Nanobody substitutions against a bacterial response regulatory domain

The target is a bacterial response regulatory domain-containing protein.

Target sequence: MAKRVLVVDDDEGIREVIQLSLESKTDWTVWTAASGKEGISIAQSKPLDLILIDVVMPEEDGIAVYKKLQDRESTRTIPVLLLTGNTDVSDQKEFMALGVDGIITKPFKYEVLAQTIAQTVGW

Starting nanobody, numbered sequentially along the chain: EVQLVESGGGLVQPGGSLTLSCAASGFTFPISLMAWYRQAPGKKRELVAYIADSGDTAYMKSVKGRFTISRDNAKNSVYLQMNSLRAEDTAVYYCAALGSPETPLYWGQGTLVTVSS

In silico complex, binder last:
């Protein structure tokens, strides 16, 4: 089944690699956002099956963006995965305690990113 | 010192072919992904194609079937074979490399491709 995914990451080059990896390997529709503000706007206006959020971003980190999505009824039910380079088990336990649907740790292989996402969220 | 040096740009007629090359040097760690981006006048830089160290490739929709990315790990080089060129392919083409996952992309200085009759 085709999926609708939003990728929120401030790095233009990496954001484009993620988008191309997903679109070349799947029939998914992928939107991208360079900031939390843009990401929230897209989540409010597009029917999404998943939001993938980079944790470390300038201005507003991915945790703050997640909390804002949870505060809104229109976006609260959209599954969220966090992208993080943080391999600390206690920090990852804290992320999961916030209620995210999963964590994808960096580094990850771009050629299997769609499969990794699907396995993480149970698709 | 990490360097990426592109070559092979030039003027070509529509329907023609061109091969871009990029030589990477100064990396002290494996290069997990190499890519070509392009930037047309007045537009944002966009990813054209990538190739992972496994050999896996991906292409933007408008070039799929016309462009082929390849790499030579022994030479730390990446290539872009561009066939059936169109005017909209006119851009500065940039080589990029991602050393380890989680590192930022490293960029070359670019090579100009002009497709004009």
């Amino acid at each position: 089944m085709a999926k609708r995914v939003l990728v929120v990451d401030d790095d233009e080059g990496i954001r484009e690699v993620i988008q191309l990896s997903l679109e070349s390997k799947t029939d998914w529709t992928v939107w991208t956002a360079a900031s939390g503000k843009e990401g929230i706007s897209i989540a409010q206006s597009k029917p999404l099956d998943l939001i993938l959020i980079d944790v470390v971003m300038p201005e507003e980190d991915g945790i703050a963006v997640y909390k804002k999505l949870q505060d809104r009824e229109s976006t609260r039910t959209i599954p969220v995965l966090l992208l993080t380079g943080n391999t600390d088990v206690s920090d990852q336990k804290e992320f999961m305690a916030l209620g995210v649907d999963g964590i994808i740790t960096k580094p990850f292989k771009y050629e299997v990113l769609a499969q990794t996402i699907a396995q993480t969220v149970g698709w | 010192e990490v360097q990426l040096v592109e070559s092979g740009g030039g003027l070509v007629q529509p329907g023609g072919s061109l091969t871009l090359s990029c030589a990477a040097s100064g990396f002290t760690f494996p290069i997990s992904l190499m890519a070509w981006y392009r930037q047309a006048p007045g537009k944002k830089r966009e990813l054209v194609a990538y190739i992972a160290d496994s050999g896996d490739t991906a292409y933007m929709k408008s070039v799929k079937g016309r462009f082929t990315i390849s790499r030579d790990n022994a030479k730390n080089s990446v290539y872009l074979q561009m066939n059936s060129l169109r005017a909209e392919d006119t851009a500065v083409y940039y080589c990029a490399a991602l050393g380890s996952p989680e590192t930022p992309l490293y960029w070359g200085q670019g090579t100009l491709v002009t497709v004009s009759s």

All structures and outcomes here are computed, and none rests on a binding measurement.

The first variant is Pro101Ile in the binder's CDR3, where the proline rests against target Pro107. The modelled interaction gets weaker, so the starting design remains the parent, meaning the best design so far. The nanobody binds in a different pose, with Ile101 against target Val17, Phe108, Lys109 and Tyr110 and a backbone-to-backbone hydrogen bond to Phe108. These local gains may come at the expense of the overall fit.

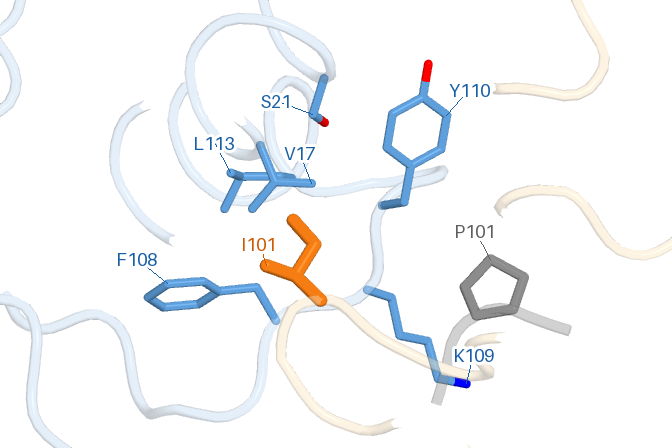
Pro101Ile near target Val17, Phe108, Lys109 and Tyr110, with the old binder laid onto the new pose, the old side chain gray, the new one orange and target residues blue. In every panel, a dashed line is a polar contact in that particular model; a bond that most other predictions lack is treated as absent in the text.

Glu102Trp changes the next CDR3 residue, a glutamate that only grazes target Gly85 and Pro107. This is a much poorer predicted binder than the parent. It has no reliable pose, so there are no new contacts to interpret, though the loop may have trouble accommodating so large a ring.

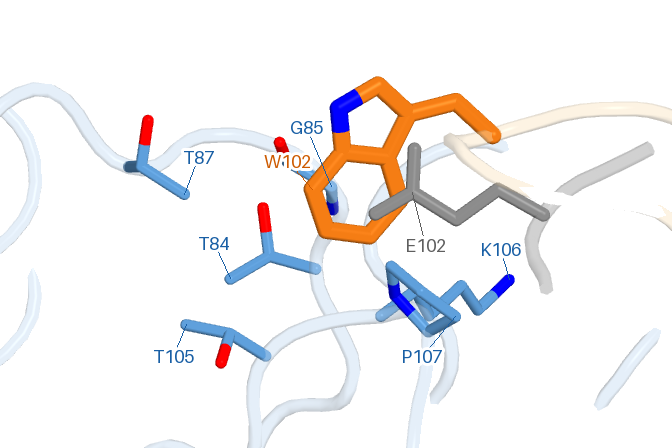
Glu102Trp with target residues including Gly85, Lys106 and Pro107.

In CDR2, Ala52Val adds a branched hydrophobic side chain where alanine lightly brushes target Glu111. The modelled interaction becomes far weaker, and the binder's placement is uncertain. One possibility is that valine crowds the carboxylate with methyl groups while offering it no polar partner.

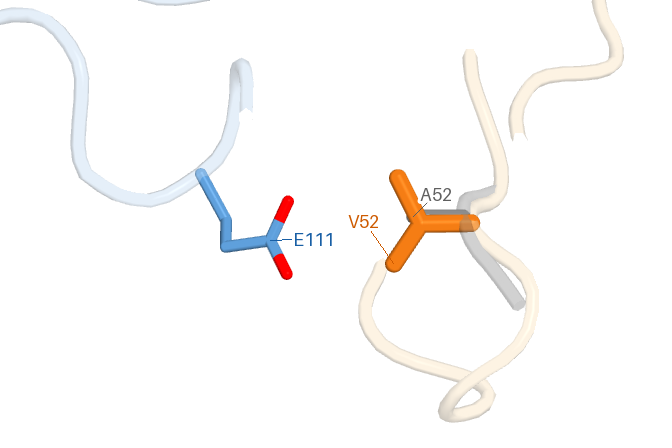
Ala52Val laid onto the parent's pose, beside target Glu111.

Ser54His replaces a CDR2 serine that hydrogen bonds to the same target Glu111. Predicted binding is much poorer, and no dependable pose emerges. Histidine can also donate a hydrogen bond, but its bulkier ring probably cannot do so from the spot the short hydroxyl occupies.

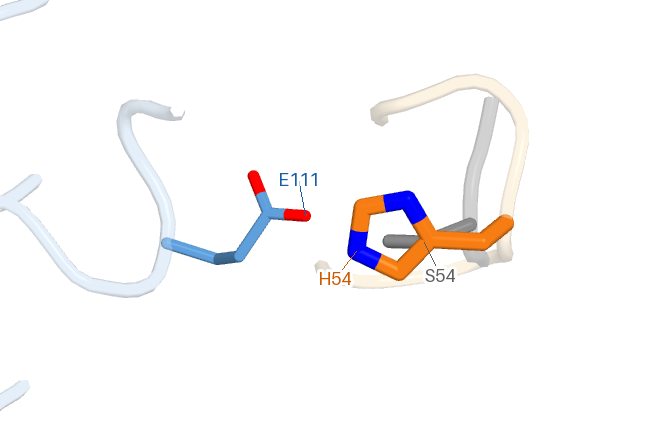
Ser54His laid onto the parent's pose, with target Glu111.

Binder Asp56, also in CDR2, forms a salt bridge with target Lys25 while lying against the like-charged target Glu111. Asp56Asn removes the charge and keeps roughly the same shape. The result is a far weaker modelled interaction with no well-defined pose. Losing the salt bridge seems to cost more than easing the repulsion gains.

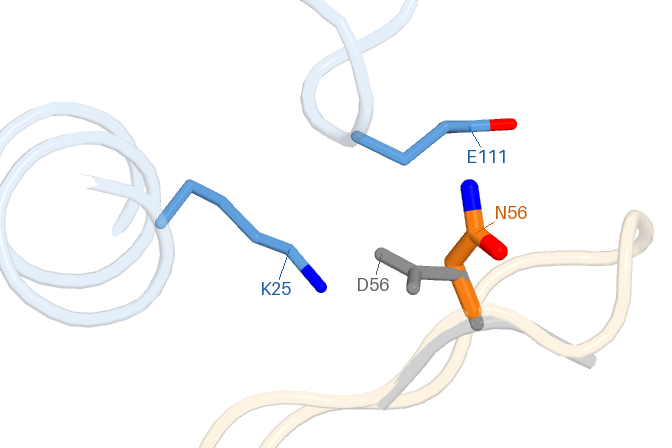
Asp56Asn on the parent's pose, with target Lys25 and Glu111.

Asp56Lys reverses the charge of that same aspartate, next to target Lys25 and Glu111. This too is a much poorer predicted binder, and it cannot be placed reliably. Lysine could in principle pair with Glu111, but it is longer and would repel Lys25. Both substitutions at this position suggest that the pairing with Lys25 matters more.

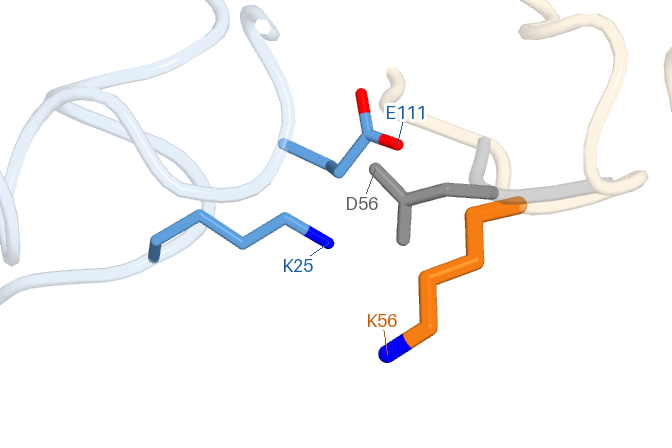
Asp56Lys on the parent's pose, with target Lys25 and Glu111.

Ala52Thr returns to the CDR2 alanine at the edge of target Glu111. The modelled interaction gets stronger, and this variant becomes the parent. Thr52 still makes only marginal contact with Glu111, so the contacts do not explain the gain. Threonine is close to valine in shape, however, which points to its hydroxyl as the useful feature beside an acidic residue.

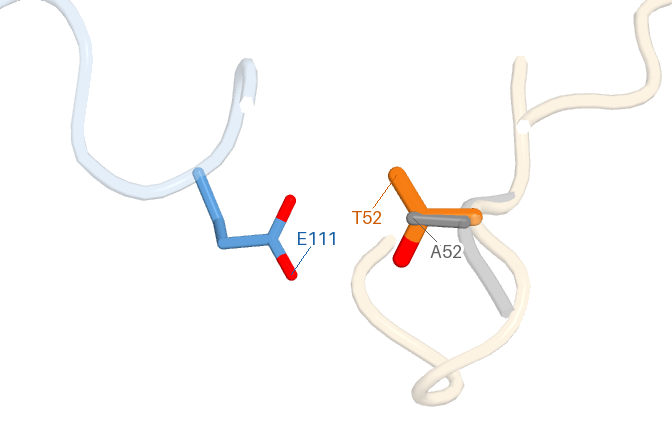
Ala52Thr beside target Glu111.

Tyr50Asp swaps out a CDR2 aromatic ring that lies across Val17, Leu20 and Ser21 on a target helix. Predicted binding falls far below that of the new parent. Asp50 scarcely reaches Val17 and Leu20, and binder Leu98 loses its packing against target Ile14. A short, charged side chain is likely a poor cover for this mostly hydrophobic surface, since a carboxylate is costly to take out of water.

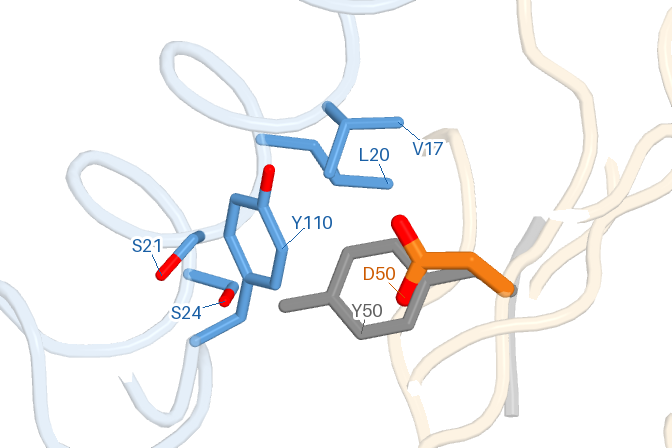
Tyr50Asp with target Val17, Leu20, Ser21, Ser24 and Tyr110.

Pro101Ser puts a small polar residue in place of the CDR3 proline that leans on target Pro107. It gives a better predicted binder and is carried forward with Thr52. Ser101 hydrogen bonds to the backbone of target Phe108 and nestles against Phe108 and Tyr110, which plausibly anchors the loop. Meanwhile binder Asp53 replaces Asp56 as the negative charge close to target Glu111, so that repulsion has only moved.

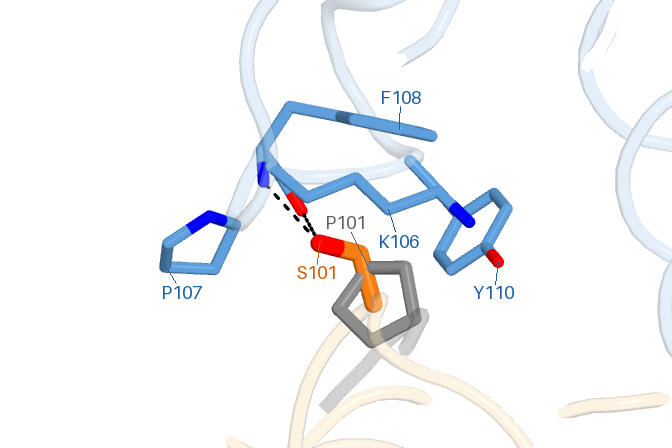
Pro101Ser with target Lys106, Pro107, Phe108 and Tyr110.

Leu98Gln alters a CDR3 leucine in contact with target Ile14 and Tyr110. The modelled interaction strengthens, and Gln98 joins Thr52 and Ser101 in the parent. Glutamine gives up Ile14 but stays against Tyr110 and adds a hydrogen bond to it. Tyrosine has both a ring and a polar tip, so a side chain that can pack and hydrogen bond may suit it better than a purely hydrophobic one.

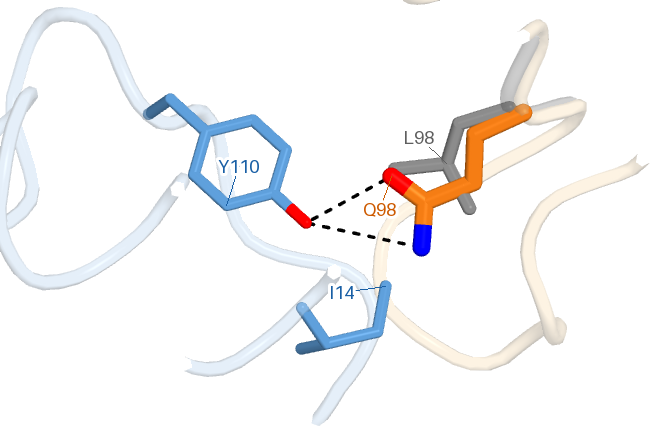
Leu98Gln with target Ile14 and Tyr110.

Ser101Thr adds a methyl group to the serine that bonds to the target's Phe108 backbone and touches Phe108 and Tyr110. Predicted binding is about the same, and the parent keeps serine. Threonine preserves those contacts, presumably because it keeps the hydroxyl. The salt bridge from framework Arg45 to target Glu12 disappears without an evident net cost.

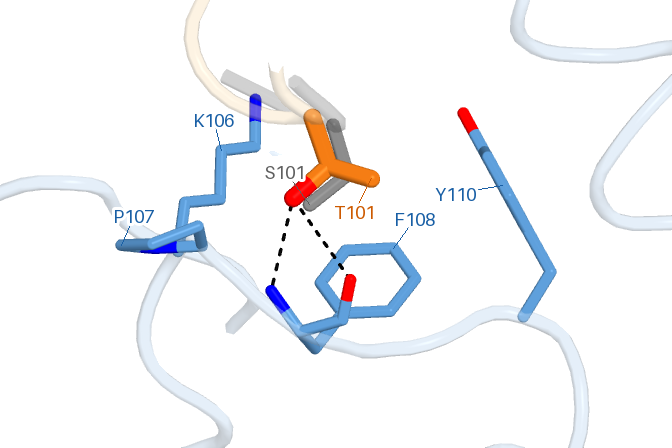
Ser101Thr with target Lys106, Pro107, Phe108 and Tyr110.

Ser101Phe trades the same serine, next to target Phe108 and Tyr110, for an aromatic ring. The modelled interaction gets much weaker. Phe101 loses both the hydrogen bond and the packing and merely skims target Pro107, while the charge of binder Asp56 again lies close to target Glu111. The ring is probably too large to sit where serine does.

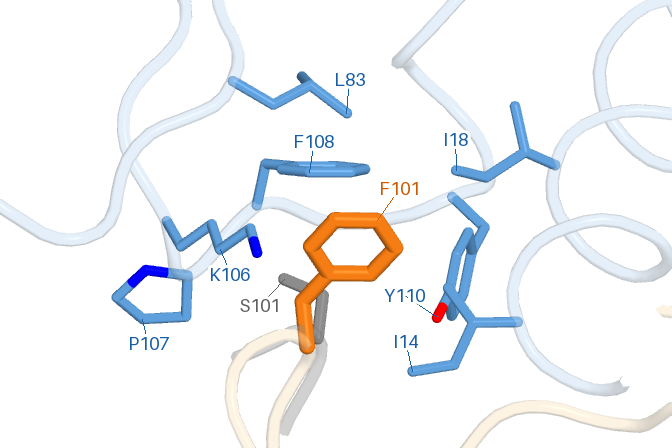
Ser101Phe with target residues including Ile14, Pro107, Phe108 and Tyr110.

With Ser101Val, a small branched hydrocarbon replaces the side chain bonded to the target's Phe108 backbone. The variant is a far poorer predicted binder. Valine contacts target Pro107, Phe108 and Tyr110 but makes no hydrogen bond. Since the similarly shaped threonine is tolerated, the likely problem is a methyl group sitting where the target backbone needs a polar partner.

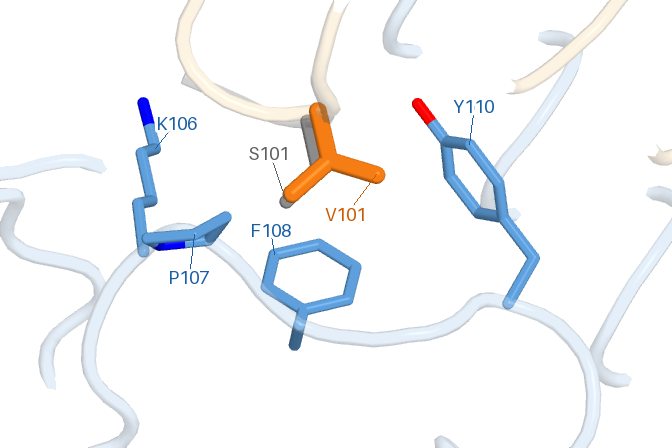
Ser101Val with target Lys106, Pro107, Phe108 and Tyr110.

Glu102Trp comes up again in the current parent, where the CDR3 glutamate now rests on target Lys106. The modelled interaction weakens, and the glutamate stays. Trp102 reaches target Val7, Ile14, Ile18, Leu83, Lys106 and Phe108, hydrogen bonds to Asp9 and makes a backbone hydrogen bond to Tyr110. Binder Tyr37 also gains contact with target Glu16. These additions do not explain the loss, though fitting the ring so deeply may strain the loop or the target.

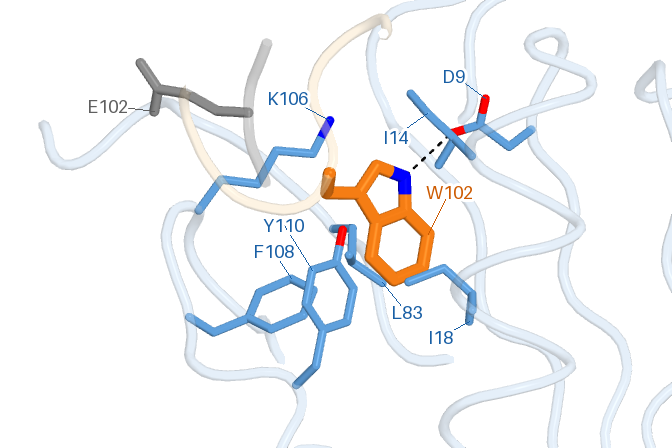
Glu102Trp, with the old binder laid onto the new pose, among target Asp9, Ile14, Ile18, Leu83, Lys106, Phe108 and Tyr110.

Leu105Asp puts a charge where a CDR3 leucine covers target Gly13 and Ile14. Predicted binding is far weaker. Asp105 has no consistent target contact and the pose shifts: framework Tyr37 loses its hydrogen bond and packing at target Gly13, and Arg45 loses target Glu12. Binder Lys44 pairs with Glu12 instead, and Tyr50 hydrogen bonds to target Ser21 and Lys25, but these do not compensate. The leucine appears to help seat this end of the helix against the framework.

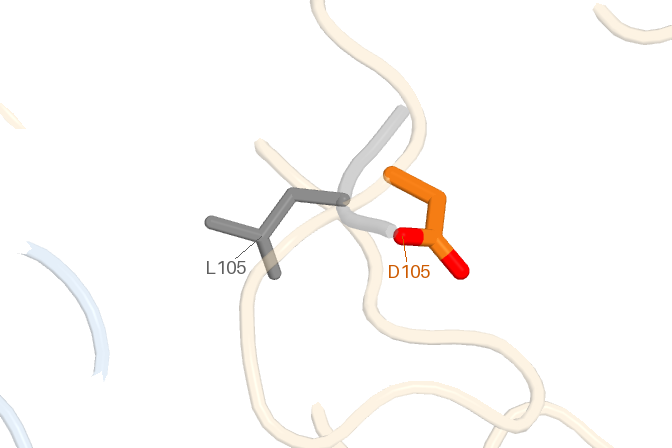
Leu105Asp, with the old binder laid onto the new pose and no target residue near enough to draw.

Tyr59Asn shortens a CDR2 residue that has only a glancing contact with target Leu20. The modelled interaction is essentially unchanged, and the substitution is not kept. Asn59 touches Leu20 just as lightly, which suggests that this side chain contributes little to the interface.

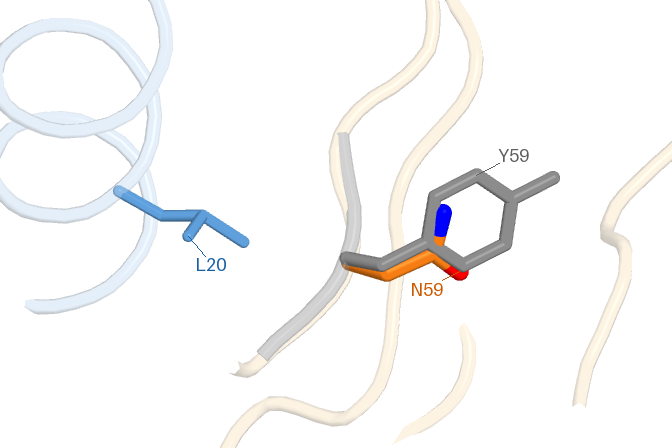
Tyr59Asn near target Leu20.

Ser101Ala removes only the hydroxyl through which this CDR3 serine bonds to the target's Phe108 backbone. That makes a poorer predicted binder, so serine is retained. Alanine still fits against target Phe108 and Tyr110, but the hydrogen bond is gone. Binder Glu102 gains a salt bridge with target Lys106 while approaching the like charges of target Asp9 and Asp54. The missing hydroxyl is the simplest explanation, and alanine's small size may be why it costs less than valine or phenylalanine.

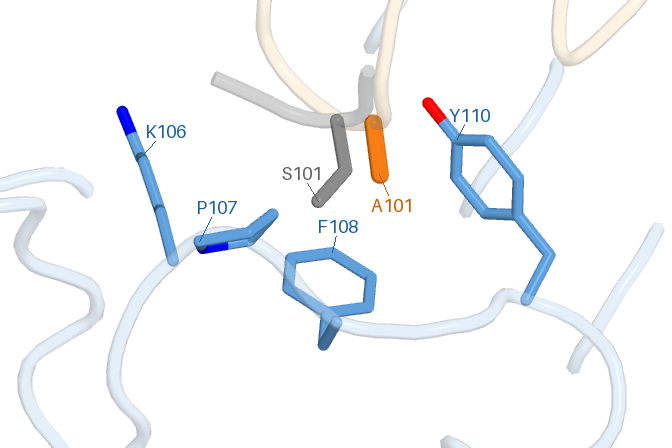
Ser101Ala with target Lys106, Pro107, Phe108 and Tyr110.

The best design overall carries Ala52Thr, Leu98Gln and Pro101Ser. It is a far better predicted binder than the start, and its interface is modelled with confidence. In this complex Thr52 packs against target Glu111 and hydrogen bonds to it, which supports the proposed role of its hydroxyl.

Final sequence: EVQLVESGGGLVQPGGSLTLSCAASGFTFPISLMAWYRQAPGKKRELVAYITDSGDTAYMKSVKGRFTISRDNAKNSVYLQMNSLRAEDTAVYYCAAQGSSETPLYWGQGTLVTVSS

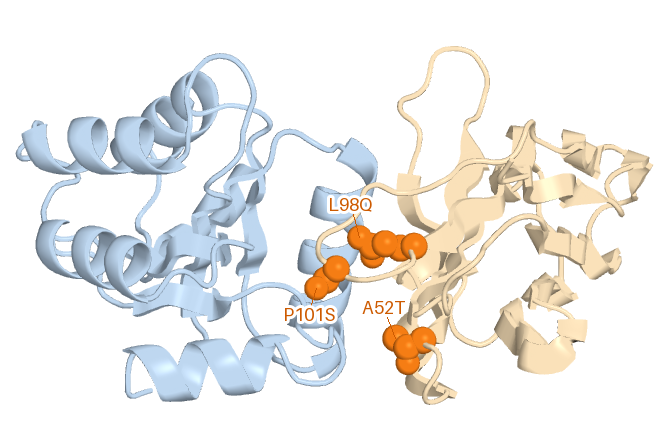
The whole final complex, with the target pale blue, the binder pale orange and the Ala52Thr, Leu98Gln and Pro101Ser side chains as orange spheres.

Along the target helix, the predictions favor hydrophobic cover: an aromatic binder Tyr50 over Val17, Leu20 and Ser21, and an aliphatic Leu105 over Gly13 and Ile14. Binder Tyr37, Arg45, Leu47 and Ala58 also contact this helix, though no variant substitutes them. At the target loop, the preference is for well-placed neutral polar groups. Binder position 101 does best with a small hydroxyl side chain, serine or threonine, for the target's Phe108 backbone, and position 98 with a glutamine that both packs against and bonds to target Tyr110. In CDR2, the favored set is Thr52 and Ser54 for target Glu111, with a negative Asp56 for target Lys25.

The predictions argue against aspartate at binder positions 50 and 105, a neutral amide or positive charge at 56, valine at 52, histidine at 54 and nonpolar side chains at 101. They also warn against adding bulk just to touch more of the target, since Ile101 and Trp102 can each make broader contact and still give a weaker modelled interaction.